Scientist: The target is ATP synthase subunit delta from Bacillota: MMNHAVARRYARALFELAQEKGLLDQVNRELELVVSMYETDSYLRAFMNDQRISPSQKRKVLASVLEGKVSPLVLHFLYVVVQKRREPHLPSMYRAFQDLANEAMGVVEVEVRSAVPLAEETARNLEAKLTTKLGKRVKLRTQVAPELIGGLAVRVGDTLMDGSVRTRLRRMHERLISAQSNVIEG

The starting design is a 69-residue minibinder: DSESEEESELMELLIKMIRKLFKRLDKNAPNLSPEERSLAKLKIVREAYAAAKGGPEAFYEAMKEMEAQ

The two are predicted to dock like this:
């Protein structure tokens, strides 16, 4: 069975409930928090993935750890994941949920490639400018691509593109590359 | 088999100790913010699980130390 199919099914169920309750942004943030803990703490990840610990016991530990940190909706979702032994799919579930939530909230994910690491302030300014130009909330995904000869390469994912969004991004990309090349040389 | 049963018993002891330490934390530090309480409980889970990986003797010694705090 493909991991993507399971993750998409769980993510869609959570998404539909979150959308119905007007909690998409909140659930997205809370799920990010939980998955970040799962991915960055090797012992917590090992605990969650340990089949010798019963689902009931894991749920009690999770309830205590996450009390006051996540909504009941997210906590209940995690109970289902644990009951069905789907803990290894949590990162994929978050990614699938994020895609659904971004689409529903009108968020455009923009890939930015740069020859050198993008400074945090520059990334924030670019995100704000793109948000203004596109009329949609922009989330940047940055990547260092040393093969670029200065400037930035900006790309909108195919699944989120329409003609007007693509055109505006293309024009902005050309202006940003021109300005950045002058700065880099100086 | 007997290795699987020993590991299962160790995991049961692990969970009992974690929950005991959670209750102690809640009783002894009731004024922690949700953030502080969550981090403290995650530390308990991490340390208890790490100790259990070292086997029953290491686990019991680590848990005695954690309870003394």
């Amino acid at each position: 069975m493909m991991n993507h199919a399971v993750a998409r099914r769980y993510a869609r169920a959570l998404f539909e409930l979150a959308q119905e309750k007007g909690l998409l942004d909140q659930v997205n943030r809370e799920l990010e928090l939980v998955v970040s803990m799962y991915e960055t703490d090797s012992y917590l990840r090992a605990f969650m993935n340990d089949q010798r610990i019963s689902p009931s016991q894991k749920r009690k530990v999770l309830a205590s750890v996450l009390e006051g940190k996540v909504s009941p909706l997210v906590l209940h979702f995690l109970y289902v994941v644990v009951q069905k032994r789907r803990e290894p799919h949590l990162p994929s579930m978050y990614r699938a949920f994020q895609d659904l939530a971004n689409e529903a909230m009108g968020v455009v994910e923009v890939e930015v490639r740069s020859a050198v690491p993008l400074a945090e302030e520059t990334a924030r300014n670019l995100e704000a400018k793109l948000t203004t130009k596109l009329g949609k909330r922009v989330k940047l995904r940055t990547q260092v691509a040393p093969e670029l000869i200065g400037g930035l390469a900006v790309r909108v994912g195919d699944t989120l593109m329409d003609g007007s969004v693509r055109t505006r991004l293309r024009r902005m990309h050309e202006r940003l590359i021109s300005a950045q090349s002058n700065v880099i040389e100086g | 088999d007997s290795e699987s049963e020993e590991e299962s018993e160790l995991m049961e002891l692990l969970i009992k100790m974690i929950r005991k330490l959670f209750k102690r934390l809640d009783k002894n530090a009731p004024n922690l913010s949700p953030e502080e309480r969550s981090l403290a409980k995650l530390k308990i889970v991490r340390e208890a699980y790490a100790a259990a990986k070292g086997g029953p003797e290491a686990f019991y010694e680590a848990m005695k130390e954690m309870e003394a705090q």

How does it sit on the target?

Colleague: Every structure and effect on binding here comes from computation, not experiment. Two binder helices form the interface. On the first, Met11, Ile15 and Phe22 cover a nonpolar stretch including target Phe47, Ile53, Val61 and Val65. On the second, Leu42, Val45 and Tyr49 lie along target Met37, Leu44 and Phe47. Binder Glu7 and Arg46 form salt bridges with target Arg52 and Asp41, respectively.

Scientist: On the binder's second helix, Lys41 hydrogen-bonds to target Ser64 and touches Val65, while Ala50 rests against target Tyr43. With Lys41Glu/Ala50Ser, is binding tightened or loosened?

Colleague: Greatly loosened, by the look of the prediction. No reliable bound arrangement emerges. Reversing the charge at position 41 may be responsible, but this variant cannot separate the replacements.

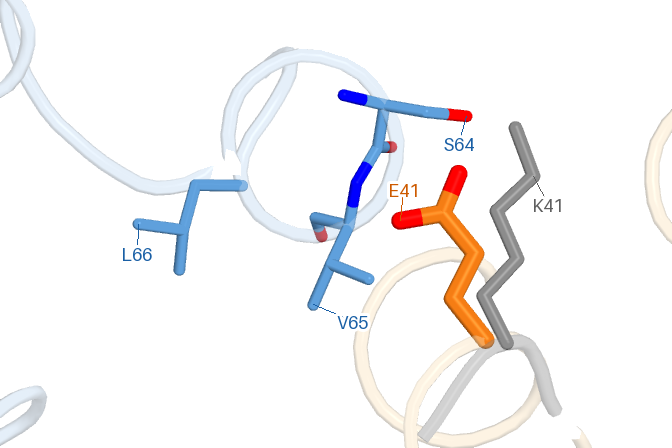
Lys41Glu overlaid on the earlier pose near target Ser64, Val65 and Leu66, with the old side chain gray, the new orange and target residues blue. Throughout, dashed lines are the polar contacts of just the one model drawn; the description keeps to bonds found in a majority of the models.

Scientist: Lys41Thr changes only that partner of target Ser64 and Val65. Is it predicted to improve on the starting design?

Colleague: No, a large step backward, again without a trustworthy pose. Threonine and glutamate both lack lysine's reach and terminal amine, which probably secure the bond to target Ser64.

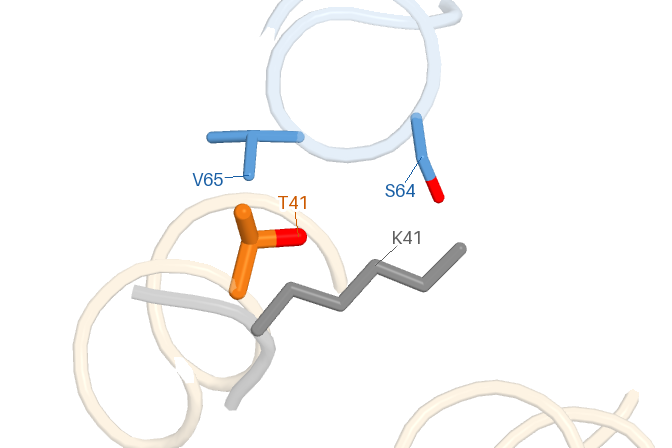
Lys41Thr overlaid on the earlier pose, beside target Ser64 and Val65.

Scientist: Binder Tyr49 touches target Tyr43, Ala46 and Phe47 and hydrogen-bonds to Asp50. Does Tyr49Leu weaken the interaction?

Colleague: Yes, the predicted interaction weakens sharply, and the binder's placement becomes uncertain. Leucine is hydrophobic, but presumably cannot stand in for a broad ring tipped with a hydroxyl.

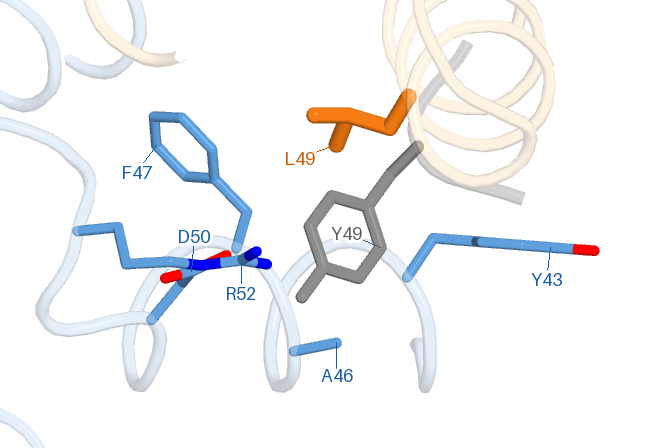
Tyr49Leu with target Tyr43, Ala46, Phe47, Asp50 and Arg52.

Scientist: Were the binder to carry Ala50Glu, at its contact with target Tyr43, how would it fare?

Colleague: Likely worse than the start, which remains the current lead. Glutamate adds a hydrogen bond to target Tyr43, but binder Tyr49 loses its packing against target Asp50. The new bond may not repay the cost of disturbing that neighbour and partly shielding a charge from water.

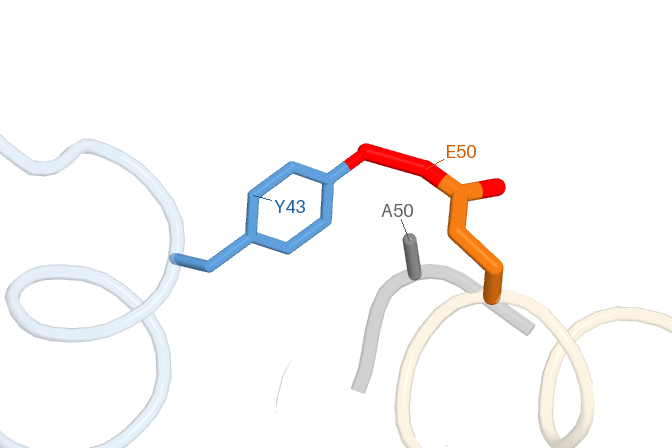
Ala50Glu beside target Tyr43.

Scientist: Met11, on the binder's first helix, lies against target Arg52 and Ile53. How would you characterise the impact of Met11Tyr on the bound state?

Colleague: The modelled bound state is stabilised, making this the current lead. Tyr11 both touches and hydrogen-bonds to target Arg52, and binder Tyr49 gains contact with target Ile53. A ring bearing a polar tip seems to suit this charged target loop.

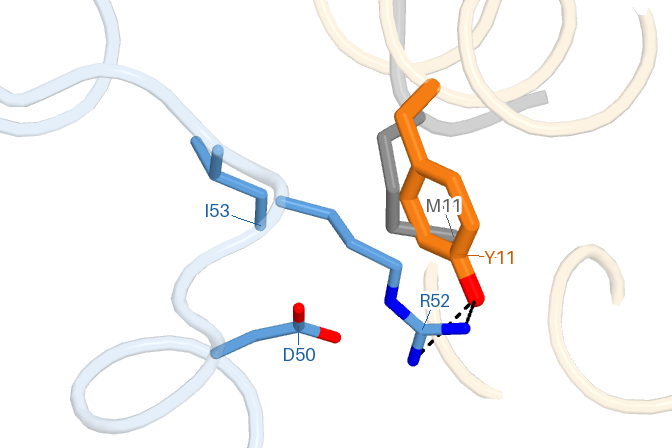
Met11Tyr with target Asp50, Arg52 and Ile53.

Scientist: Ala52, on the binder's second helix, has no lasting target contact. Classify Ala52Leu as affinity-enhancing, affinity-reducing or neutral.

Colleague: Affinity-enhancing in the prediction, so it joins Met11Tyr in the current lead. Leucine makes no lasting contact either. Binder Tyr11 switches its hydrogen bond from target Arg52 to Asp50, and binder Tyr49 leaves target Ile53. The benefit may be indirect, perhaps through packing within the binder.

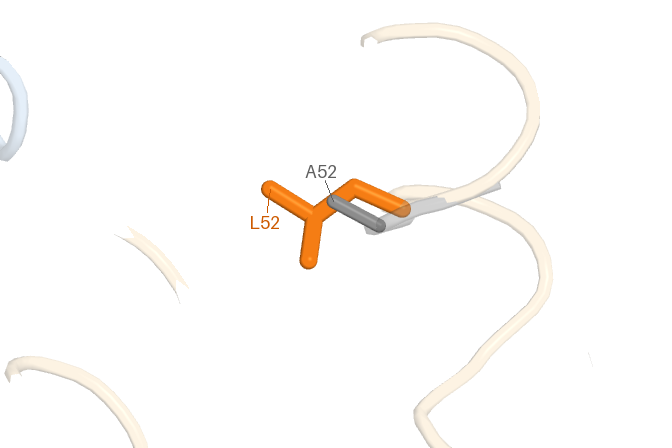
Ala52Leu, with no target residue near enough to draw.

Scientist: Binder Tyr11 now bonds to target Asp50 and touches Arg52 and Ile53, while Glu35, on the second helix, grazes target Lys69. With Tyr11Gln/Glu35Trp, is binding tightened or loosened?

Colleague: Loosened, going by the prediction. Gln11 keeps tyrosine's partners and Trp35 meets target Leu33 and Lys69. Binder Leu14 gains target Phe47, but binder Arg19 and Ser38 lose their packing against target Lys60 and Lys69, respectively. Either losing the ring or removing an acid near a lysine could matter.

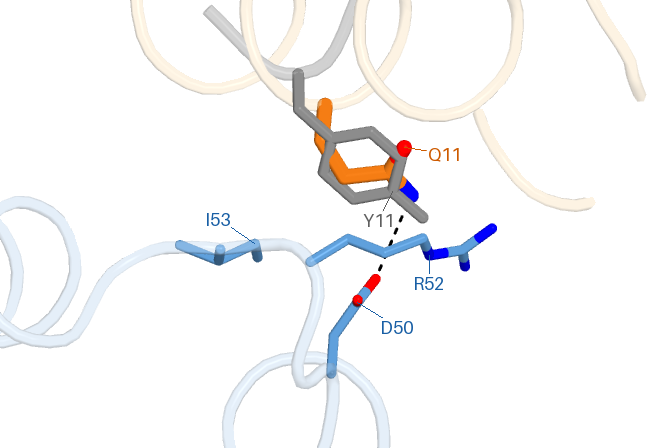
Tyr11Gln with target Asp50, Arg52 and Ile53.

Scientist: Tyr11Met restores the original residue beside target Asp50, Arg52 and Ile53, keeping binder Leu52. Is that predicted to improve on the current lead?

Colleague: No, a step backward. Methionine touches only target Arg52, and binder Arg46 loses target Leu44. Tyrosine's wider packing and hydrogen bond apparently still count with Leu52 present.

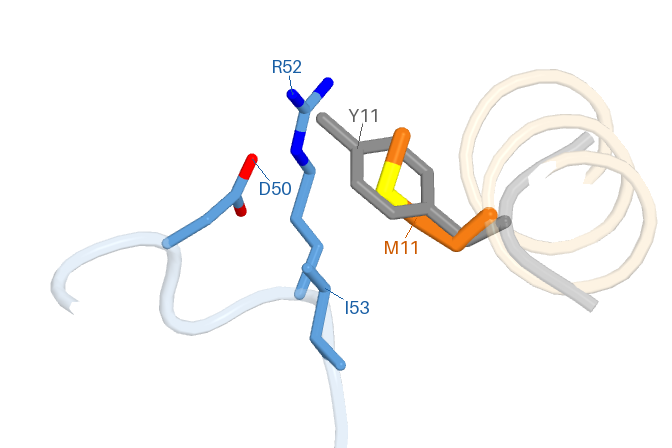
Tyr11Met with target Asp50, Arg52 and Ile53.

Scientist: In the current lead, Tyr49 sits against target Ala46 and Phe47 and bonds to Asp50. Does Tyr49Lys weaken the interaction?

Colleague: Yes, it is predicted to weaken it severely, leaving no dependable pose. Lysine could in principle pair with the aspartate, but a flexible charged chain is probably a poor cover for the nonpolar surface alongside.

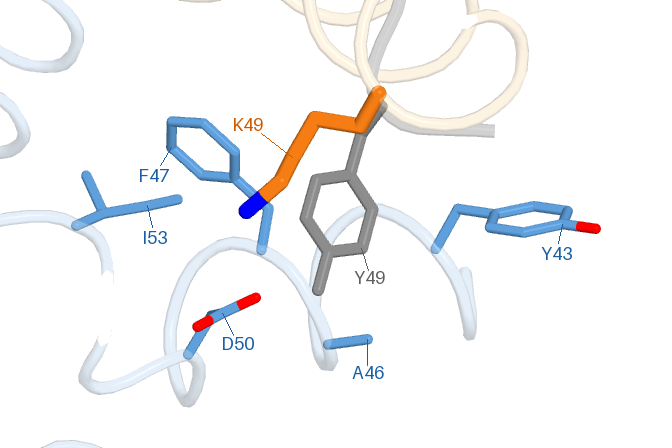
Tyr49Lys overlaid on the earlier pose, among target Tyr43, Ala46, Phe47, Asp50 and Ile53.

Scientist: Were the binder to carry Tyr49His, offering those same target residues a different ring, how would it fare?

Colleague: Likely far worse than the current lead. Histidine keeps tyrosine's contacts, including the bond to target Asp50, so those do not explain the drop. Binder Val45 and Arg46 both lose target Leu44, suggesting that the smaller ring seats the helix differently.

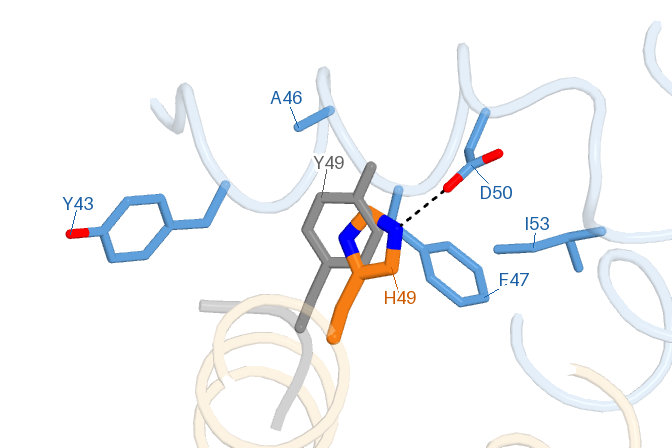
Tyr49His among target Tyr43, Ala46, Phe47, Asp50 and Ile53.

Scientist: Ile15, on the binder's first helix, nestles against target Phe47, Ile53 and Gln57. What does Ile15Leu do to the bound state?

Colleague: The computed bound state is essentially unaltered, and Ile15 stays. Leucine reaches the same residues, though binder Arg19 slips off target Lys60. This spot seems to accept either hydrophobic shape.

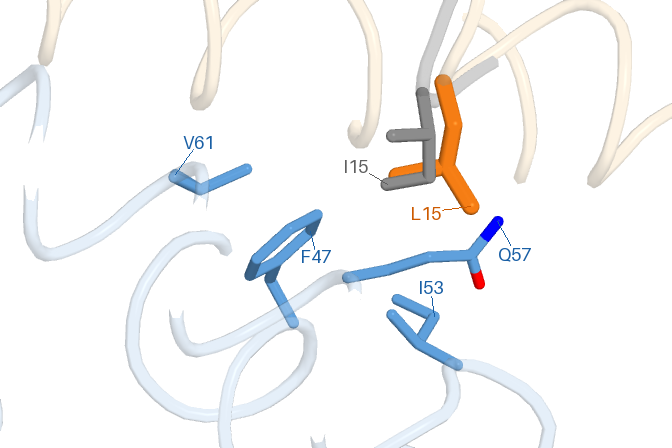
Ile15Leu with target Phe47, Ile53, Gln57 and Val61.

Scientist: Binder Ala50 still touches target Tyr43. Would you class Ala50Ile as affinity-enhancing, affinity-reducing or neutral?

Colleague: Neutral, as modelled, so alanine stays. Isoleucine keeps that contact, while binder Lys53 comes near the similarly charged target Arg52. There appears to be room here, so glutamate's earlier penalty more likely reflects charge than size.

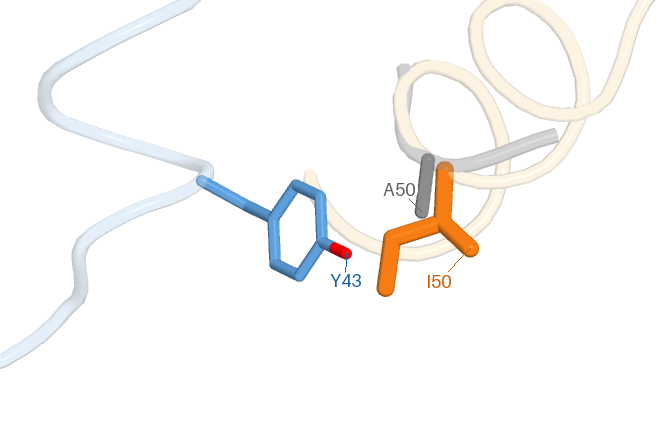
Ala50Ile beside target Tyr43.

Scientist: Arg19, on the binder's first helix, lies against target Lys60, another positive residue. Ser38, on the second, bonds to the backbone of target Val65 and touches Lys69. With Arg19Met/Ser38Thr, is binding tightened or loosened?

Colleague: Tightened, the prediction suggests, and both enter the current lead. Met19 rests on target Lys60 and Val61, and Thr38 keeps the backbone bond. Binder Glu35 now leans on target Lys69, although binder Lys53 approaches target Arg52. Trading repulsion for nonpolar packing at position 19 is a plausible reason, but neither replacement can be credited alone.

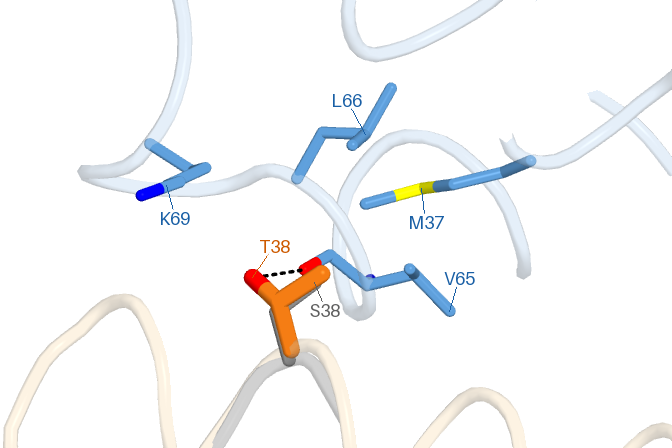
Ser38Thr with target Met37, Val65, Leu66 and Lys69.

Scientist: Glu61, on the binder's third helix, makes no persistent target contact. Is Glu61Ala predicted to be an improvement?

Colleague: No, roughly equal, and it is not kept. Binder Tyr49 picks up target Tyr43, but the alanine itself stays off the interface, which probably explains the indifference.

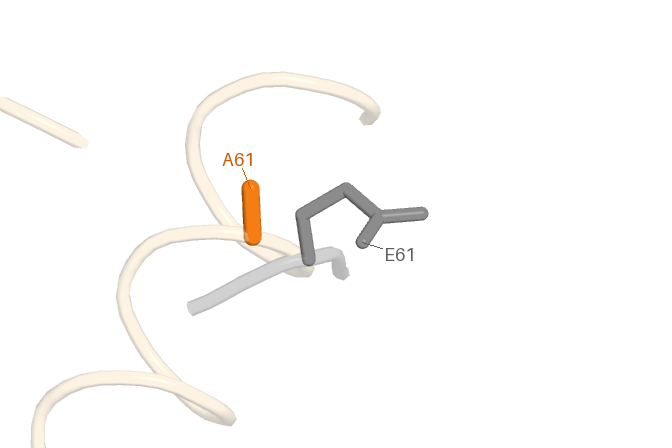
Glu61Ala, with no target residue within drawing range.

Scientist: Glu47, on the binder's second helix, also lacks a regular target partner. Does Glu47Asp weaken the interaction?

Colleague: No, the predicted interaction is essentially unaffected, and the current lead stands. Aspartate finds no partner either, while binder Tyr49 again gains target Tyr43. Shortening an unengaged acid seems to matter little.

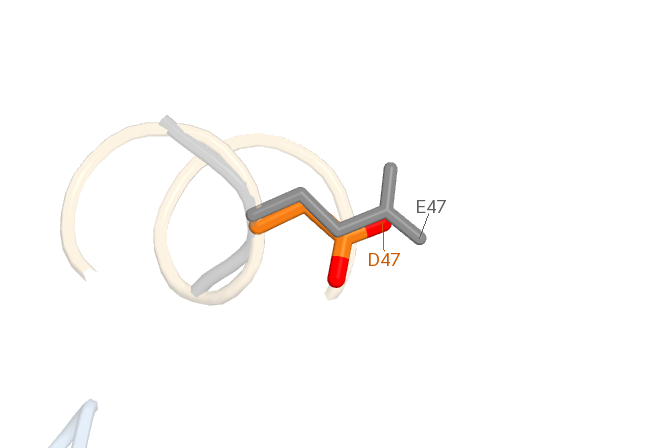
Glu47Asp, with no target residue close enough to show.

Scientist: Which design is best overall?

Colleague: The one carrying Met11Tyr/Arg19Met/Ser38Thr/Ala52Leu, which has a confidently modelled interface and is predicted to bind far better than the start: DSESEEESELYELLIKMIMKLFKRLDKNAPNLSPEERTLAKLKIVREAYAALKGGPEAFYEAMKEMEAQ

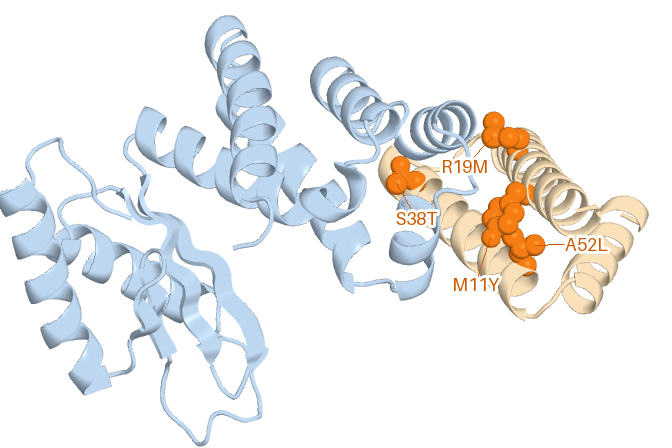
The final complex, with the target pale blue, the binder pale orange and side chains that differ from the start as orange spheres.

Scientist: What does this target want from a binder?

Colleague: The predictions favour a hydrophobic centre with well-placed polar groups around it. Binder Ile15, Phe22, Leu42 and Val45 cover the patch formed by target Leu44, Phe47, Val61 and Val65, though of these only position 15 is varied, and it accepts leucine.

The most sensitive positions examined are binder Lys41, reaching target Ser64, and binder Tyr49, covering target Ala46 and Phe47 while bonding to Asp50. Another tyrosine, at binder position 11, is favoured against the target loop holding Asp50, Arg52 and Ile53. Binder Met19 and Thr38 are favoured as a pair, and Leu52 seems to help indirectly. In the final model, binder Glu7, Glu35, Arg46 and Lys53 form salt bridges with target Arg52, Lys69, Asp41 and Asp50, respectively.

On the binder, the predictions argue against shortening Lys41, replacing Tyr49 with leucine, lysine or even histidine, and putting glutamate at position 50, where alanine or isoleucine fits. They also caution against judging a replacement by its own hydrogen bonds, since a variant can keep or gain one and still lose predicted affinity.